Interviewer: What is the target?

Designer: It is a DUF7683 domain-containing protein from Shewanella, possibly just one domain of it. The binder is a nanobody.

Interviewer: Here are the sequences.

Target: MSKWYVVWYEKNGEKMIGEQSIALTLPEIREVLGVEADNPLEGCWPVKEGAAKHLSERVDMTINLVKFDYFLESYS

Starting nanobody: QVQLQESGGGLVQAGGSLRLSCAASGSTSRIIRMGWYRQAPGKLRELVAAINSEGRTIYADSVKGRFTISRDNAKNTVYLQMNSLKAEDTAVYYCNAHKKEGGDLVRYWGQGTQVTVSS

The predicted pose of the binder on its target:
Amino acid sequence: MSKWYVVWYEKNGEKMIGEQSIALTLPEIREVLGVEADNPLEGCWPVKEGAAKHLSERVDMTINLVKFDYFLESYS
Amino acid sequence: QVQLQESGGGLVQAGGSLRLSCAASGSTSRIIRMGWYRQAPGKLRELVAAINSEGRTIYADSVKGRFTISRDNAKNTVYLQMNSLKAEDTAVYYCNAHKKEGGDLVRYWGQGTQVTVSS
Repeated sequence: MSKWYVVWYEKNGEKMIGEQSIALTLPEIREVLGVEADNPLEGCWPVKEGAAKHLSERVDMTINLVKFDYFLESYS
Repeated sequence: QVQLQESGGGLVQAGGSLRLSCAASGSTSRIIRMGWYRQAPGKLRELVAAINSEGRTIYADSVKGRFTISRDNAKNTVYLQMNSLKAEDTAVYYCNAHKKEGGDLVRYWGQGTQVTVSS
């Protein structure tokens, strides 16, 4: 069963700083990202200012888009 | 710019195995995910397997237990070991890479390699 993660990296760098599993359903992930209801959610998805706001409303984490780049990803 | 070169496709009998390779070249810093997608005639391209820079993987349900993705970070190369191949695995297989550009993502695609599984 795949799990969803918020993953963040150094701004303008490639070092992964951290990852955090999140317990959101596929419809919730689509709402966070602002994509269509039938989006297959393939690949890594940037968490920009709007998505970060939506994500913060649903999970307990501090998001700092000045310091880090954030992505939503699914893994096995 | 990132260039992706696939190899290892071909014709194989059902039950057989193939190993696909994909080498990334060019500006390969900040590639955070590489993977394989496939497309059969008349069908949408679908995820087969992907692996991130820390080694976490995801597989399509249809290939779990039969396919294994692995990555050689030093060579910017990913591999797809395909075992117990079935006719429904016949498709063009595309290498894909996700490169971080600031807070955005740029996706690169290879030209694809044909995999044909005869019964």

Where do they meet?

Designer: On several target strands and their adjoining loops, where aromatic residues such as Y9, F71 and Y75 lie among acidic ones such as E19, E42 and D69. Numbering runs sequentially along each chain, without an antibody scheme. All structures and outcomes here are computed, with each swap judged by a prediction model's interface score, and none is measured.

Interviewer: The first trial swaps D to Y at position 104, in the binder's CDR3. What happens?

Designer: It is predicted to bind more weakly, so the start remains the current lead. D104 forms a salt bridge with the target's K48, whereas tyrosine only rests against it. The binder's K100 also loses its packing against target D69. The bulky ring may fit poorly here.

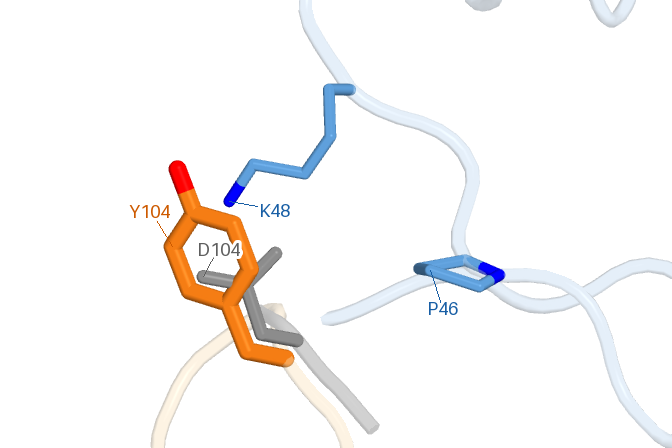
D to Y at binder position 104, near target P46 and K48, with the old side chain gray, the new one orange and target residues blue. The close-ups each come from a single predicted structure, whose polar contacts are dashed; the discussion ignores those that don't recur across predictions.

Interviewer: What about S to Y at position 29, in CDR1?

Designer: Predicted affinity is lower, and the swap is dropped. Serine grazes the target's E14, while tyrosine packs against it. Binder R33 and K100 also gain hydrogen bonds to the target backbone, so the contacts don't explain the decline.

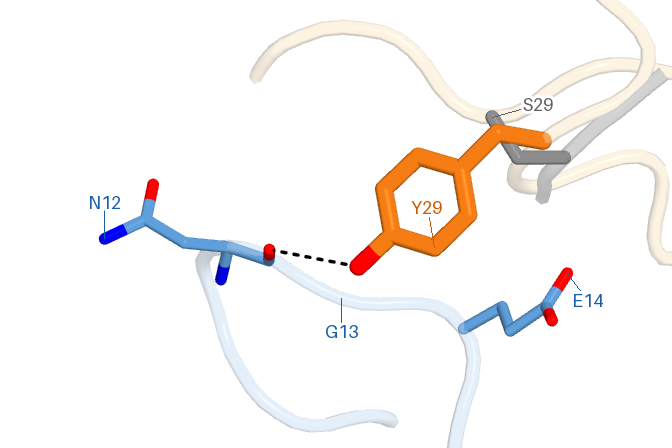
S to Y at binder position 29, near target N12, G13 and E14.

Interviewer: And I to K at position 58, in CDR2?

Designer: That is predicted to bind more tightly, and it becomes the current lead. Isoleucine only packs against the target's Y75. Lysine keeps that contact and adds a salt bridge to E42 and a hydrogen bond to S74. It probably suits this spot because its hydrocarbon stem can lie against a ring while its charged tip reaches polar partners.

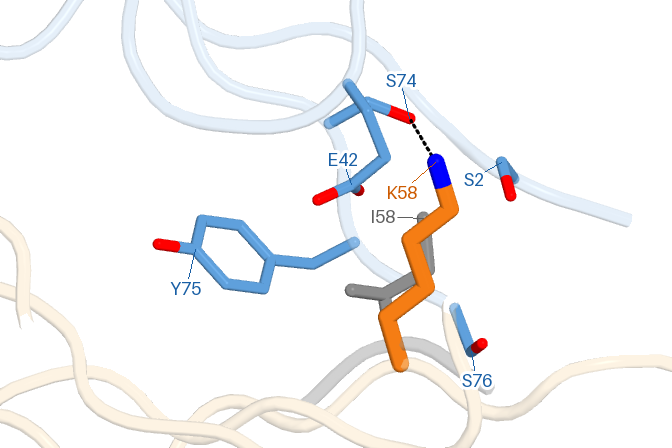
I to K at binder position 58, near target E42, S74 and Y75.

Interviewer: How does E to D at position 54, in CDR2, fare together with G to D at 103, in CDR3?

Designer: Predicted affinity is about the same, so neither is kept. D54 touches the target's M16 as glutamate does, but sits near the like charge of E19. D103 trades glycine's backbone hydrogen bond to target D69 for packing against K48 and D69, again bringing two acids together. Binder I32 loses contact with target F71. Added packing may offset the repulsion.

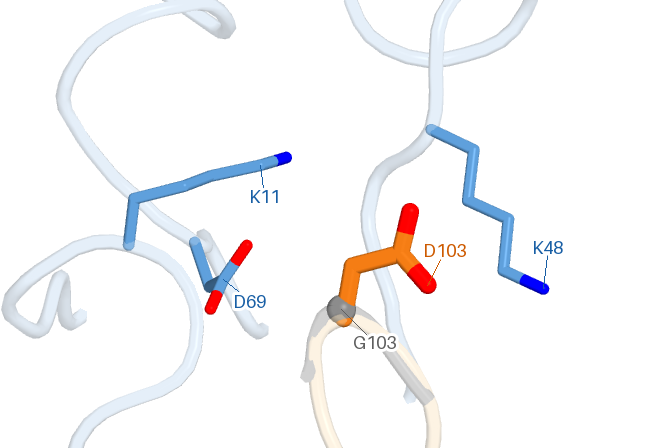
G to D at binder position 103, near target K11, K48 and D69.

Interviewer: Suppose we swap R to W at position 33, in CDR1, and G to T at 103?

Designer: The pair is far inferior by the score and is discarded. In the current lead, R33 makes a salt bridge to the target's E42 and lies against G43 and C44. Tryptophan keeps C44, touches Y75 and hydrogen-bonds to E73, but gives up the bridge. T103 loses the backbone bond to D69, and framework L47 loses contact with target E42. Either swap could be responsible.

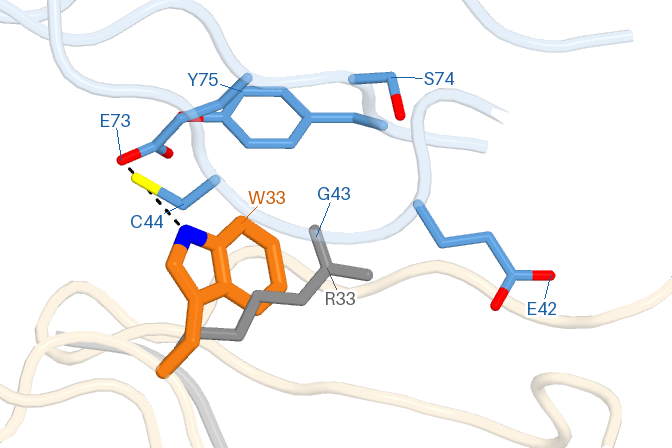
R to W at binder position 33, near target E42, G43, C44, E73 and Y75.

Interviewer: What does N to W at position 52, in CDR2, do?

Designer: The score hardly moves, and asparagine stays. Tryptophan exchanges contact with the target's Y75 for packing against C44 and E73, plus a hydrogen bond to E73. Binder R30, I32 and S53 gain contacts around target N12 and E14, while R33 loses G43. The ring seems to be accommodated without net benefit.

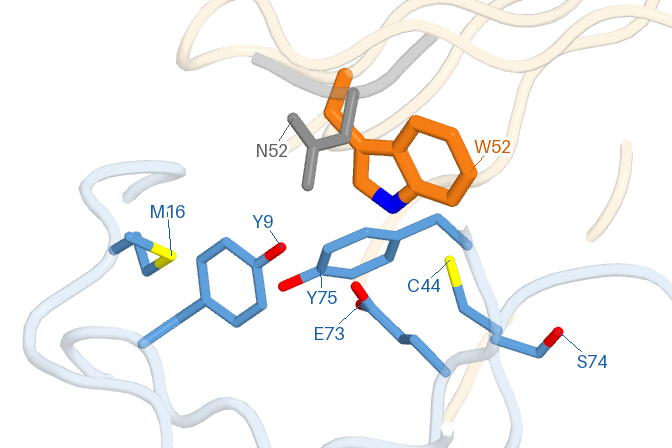
N to W at binder position 52, near target C44, E73 and Y75.

Interviewer: Next is E to F at position 54.

Designer: Predicted affinity is higher, making this the current lead. Glutamate touches only the target's M16, while phenylalanine spreads across V7, M16, G18 and E19. Binder N52 gains a hydrogen bond to E73, and S53 settles against M16. The likely explanation is that a flat, nonpolar ring covers this partly hydrophobic patch well and removes an acid from near E19.

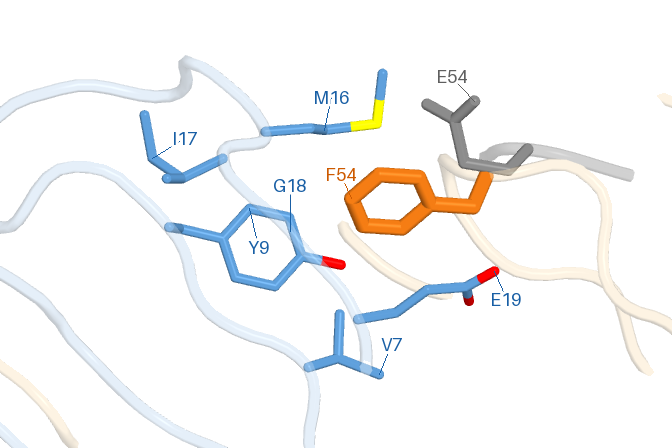
E to F at binder position 54, near target V7, M16, G18 and E19.

Interviewer: And I to P at position 32, in CDR1?

Designer: It is predicted to bind much more weakly, so isoleucine is retained. I32 nestles against the target's Y9, C44 and F71, but proline reaches only Y9. Despite small gains around target G13 and E14, binder R30 and Y59 lose backbone hydrogen bonds, and K58 loses its salt bridge. Proline's shorter reach and rigid backbone may disturb the fit well beyond its own loop.

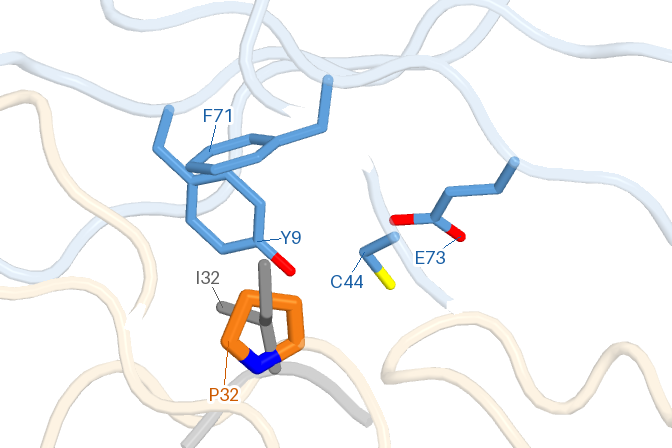
I to P at binder position 32, near target Y9, C44 and F71.

Interviewer: What comes of S to G at position 53, in CDR2?

Designer: Predicted affinity is essentially unchanged, and the current lead stands. Serine rests against the target's M16, which glycine only brushes. That small contact appears to contribute little.

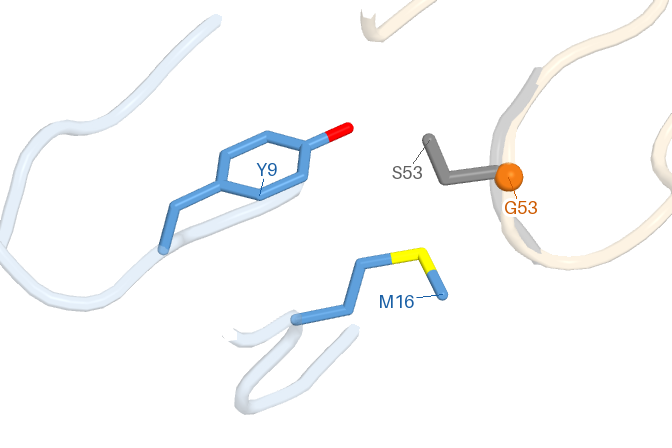
S to G at binder position 53, near target Y9 and M16.

Interviewer: How about two CDR3 swaps, G to Y at position 102 and L to V at 105?

Designer: Together they are superior by the score, and both enter the current lead. Glycine is scarcely in contact with the target's D69, while Y102 packs against N12. V105 keeps leucine's hydrophobic contacts with C44 and F71 but lets go of P46. Binder S53 gains packing with target Y9, and D104 with K48, while K100 loses a hydrogen bond to the K11 backbone. The new ring or the smaller side chain could help, but their effects can't be separated.

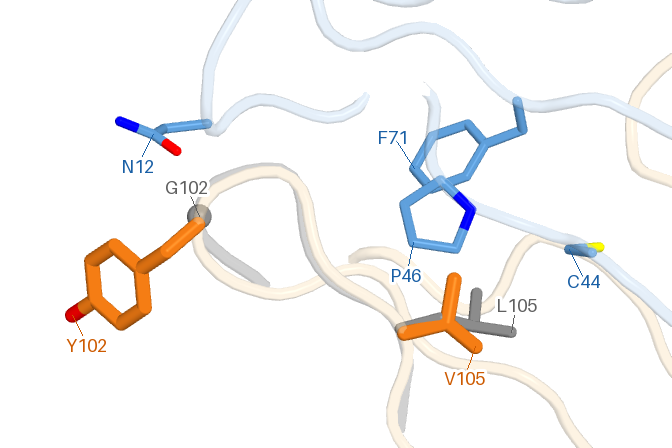
G to Y at binder position 102 and L to V at 105, near target N12, C44, P46 and F71.

Interviewer: What about R to Y at position 107, in CDR3?

Designer: It comes out about level by the score and isn't adopted. Arginine hydrogen-bonds to the backbone of target E42 and C44, a stretch that tyrosine only skims. Binder K58 also loses its salt bridge, and D104 its packing against K48. The contacts don't explain why these losses cost so little.

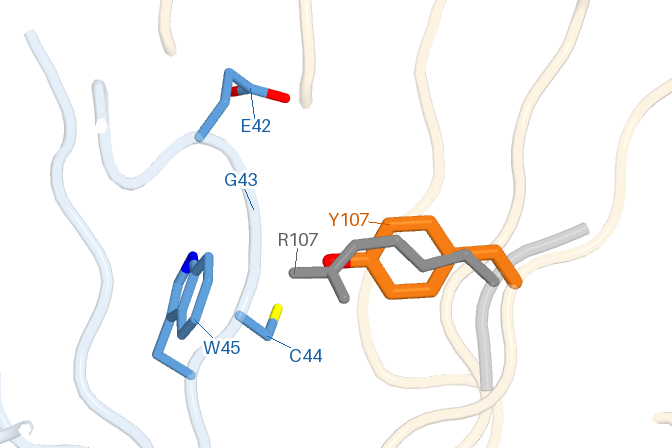
R to Y at binder position 107, near target E42, G43 and C44.

Interviewer: And D to G at position 104?

Designer: There is no clear change in predicted affinity, so aspartate stays. Glycine gives up both the packing and the salt bridge with the target's K48, and lies only loosely near P46 and F71. The bridge looks dispensable, which suggests that tyrosine's earlier penalty comes from something else, perhaps its size.

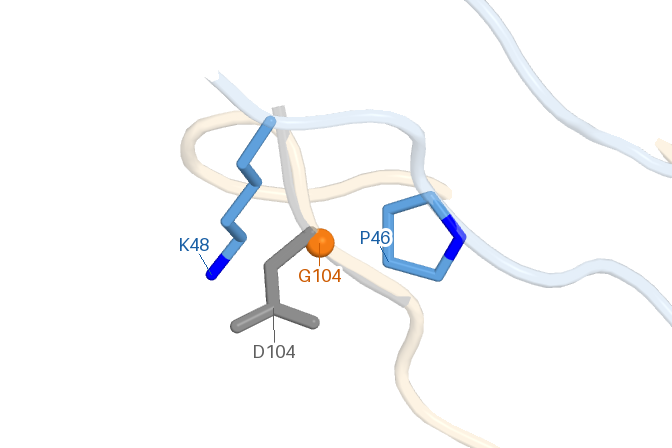
D to G at binder position 104, near target P46 and K48.

Interviewer: What follows from F to H at position 54 with K to S at 58?

Designer: Predicted affinity is far lower, and both are rejected. In the current lead, F54 covers the target's V7, Y9, M16, G18 and E19, while the smaller, more polar histidine keeps only M16. S58 still touches Y75 but loses lysine's bonds to E42 and S74. Binder N52 and S53 shed contacts too, though R56 and K100 gain some packing. Both swaps remove apparently useful interactions, so neither can take the blame alone.

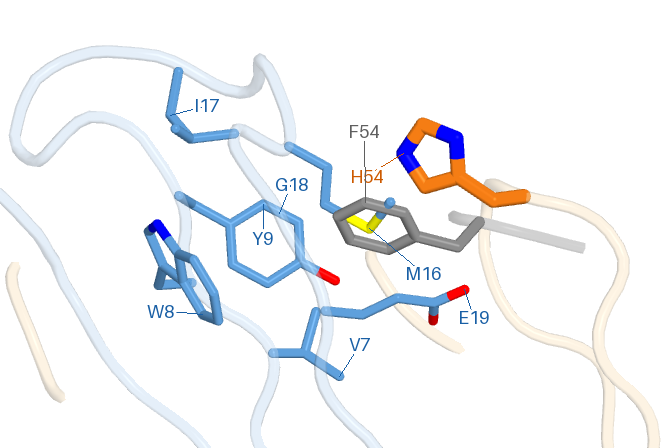
F to H at binder position 54, near target V7, Y9, M16, G18 and E19.

Interviewer: And N to T at position 52 with F to V at 54?

Designer: This pair is predicted to bind far more weakly, leaving the current lead in place. Threonine keeps the target's Y75 but loses asparagine's hydrogen bond to E73. Valine touches only M16. Binder S53 loses its packing, and R56 its hydrogen bond to target Y5. Position 54 may need breadth as well as hydrophobicity, although the swap at 52 could share the cost.

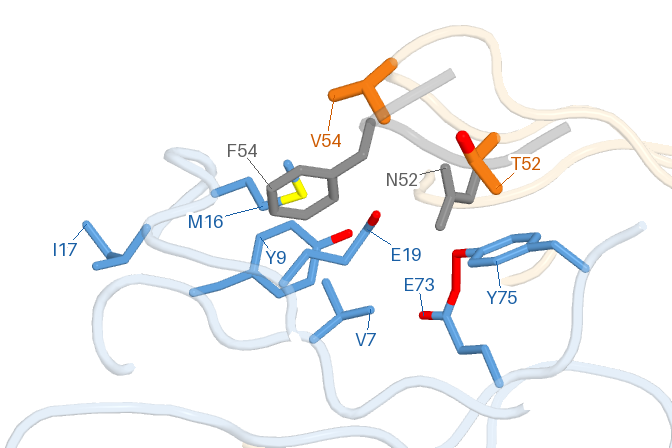
N to T at binder position 52 and F to V at 54, near target V7, M16, E73 and Y75.

Interviewer: How does D to S at position 104 compare?

Designer: Predicted binding is much the same, and it isn't carried forward. Serine loses the salt bridge to the target's K48 and makes only glancing contact with P46, K48 and F71. As with glycine, a small neutral residue seems sufficient.

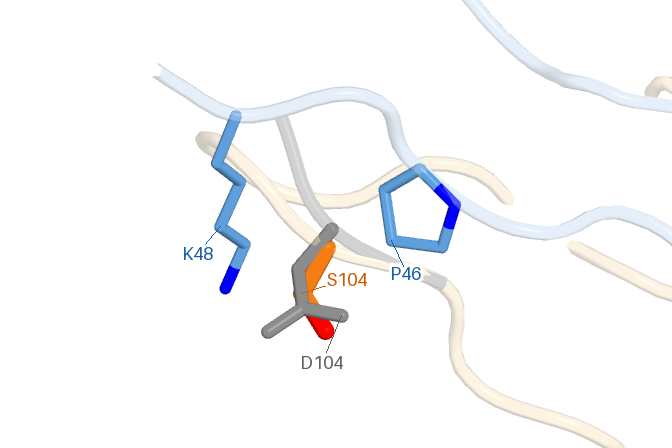
D to S at binder position 104, near target P46 and K48.

Interviewer: What about Y to R at position 59, in CDR2?

Designer: The score is similar, so tyrosine remains. Its backbone hydrogen bond to the target's S76 fades to a faint contact with arginine, while binder H98 gains a hydrogen bond to the C44 backbone. The two changes may balance.

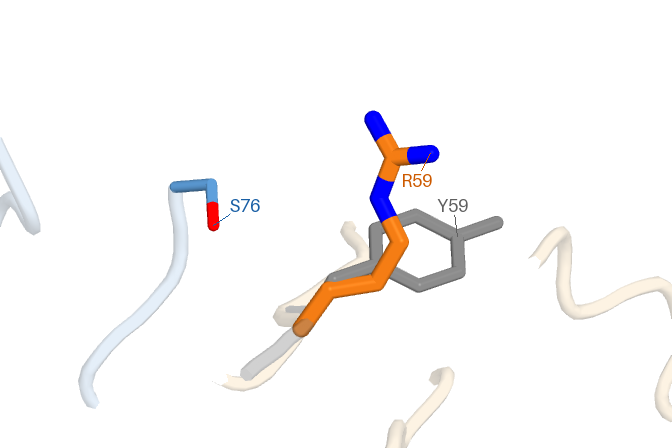
Y to R at binder position 59, near target S76.

Interviewer: And R to K at position 30, in CDR1?

Designer: Predicted affinity holds steady, and arginine is kept. Both residues lie against the target's G13 and E14, and lysine adds a hydrogen bond to the N12 backbone. Either long, positive side chain seems to suit this loop.

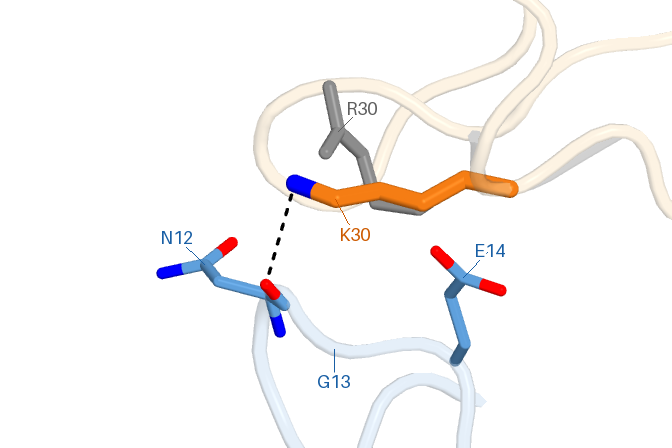
R to K at binder position 30, near target N12, G13 and E14.

Interviewer: What happens with R to W at position 107?

Designer: It is neither superior nor inferior by the score, so the current lead is unchanged. Tryptophan packs against the target's E42 in place of arginine's hydrogen bonds to the E42 and C44 backbone, and binder D104 loses its packing against K48. Taken with the tyrosine result, this suggests those hydrogen bonds are not essential.

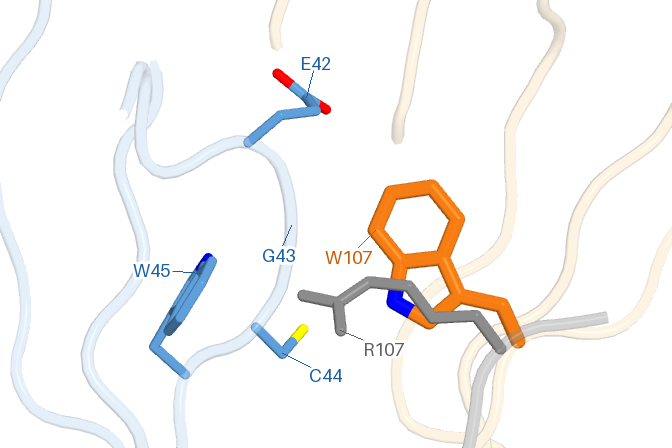
R to W at binder position 107, near target E42, G43 and C44.

Interviewer: Which design is best overall?

Designer: The one with I to K at 58, E to F at 54, G to Y at 102 and L to V at 105. It is predicted to bind much more tightly than the start, with a confidently modelled interface.

Final nanobody: QVQLQESGGGLVQAGGSLRLSCAASGSTSRIIRMGWYRQAPGKLRELVAAINSFGRTKYADSVKGRFTISRDNAKNTVYLQMNSLKAEDTAVYYCNAHKKEYGDVVRYWGQGTQVTVSS

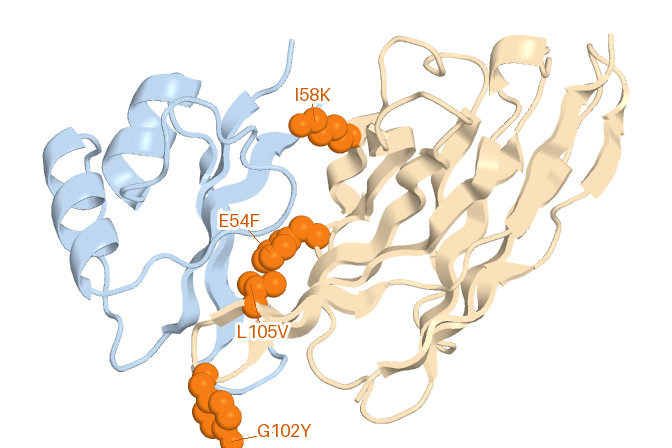
The whole final complex, with the target pale blue, the binder pale orange and the side chains that differ from the start as orange spheres.

Interviewer: So what does this target want from a binder?

Designer: The predictions favor a broad nonpolar ring at binder position 54, over the target's V7, Y9 and M16, and a long positive side chain at 58, reaching E42 and S74 while lying against Y75. They also favor keeping the hydrophobic I32 against target Y9, C44 and F71. Binder Y102 and V105 are supported only as a pair.

Binder R33, R56 and K100 form salt bridges with target E42, E19 and D69 in the final model, though none is tested alone. Positions 30, 53, 59 and 107 tolerate the alternatives tried, as does 52 with tryptophan and 104 with small residues.

The predictions argue against proline at 32 and tyrosine at 29 or 104. They also disfavor tryptophan at 33 combined with threonine at 103, and shrinking F54 while changing N52 or K58. Extra contacts alone do not guarantee higher predicted affinity, and the clearest single gains come where a side chain's shape and charge match the surface it faces.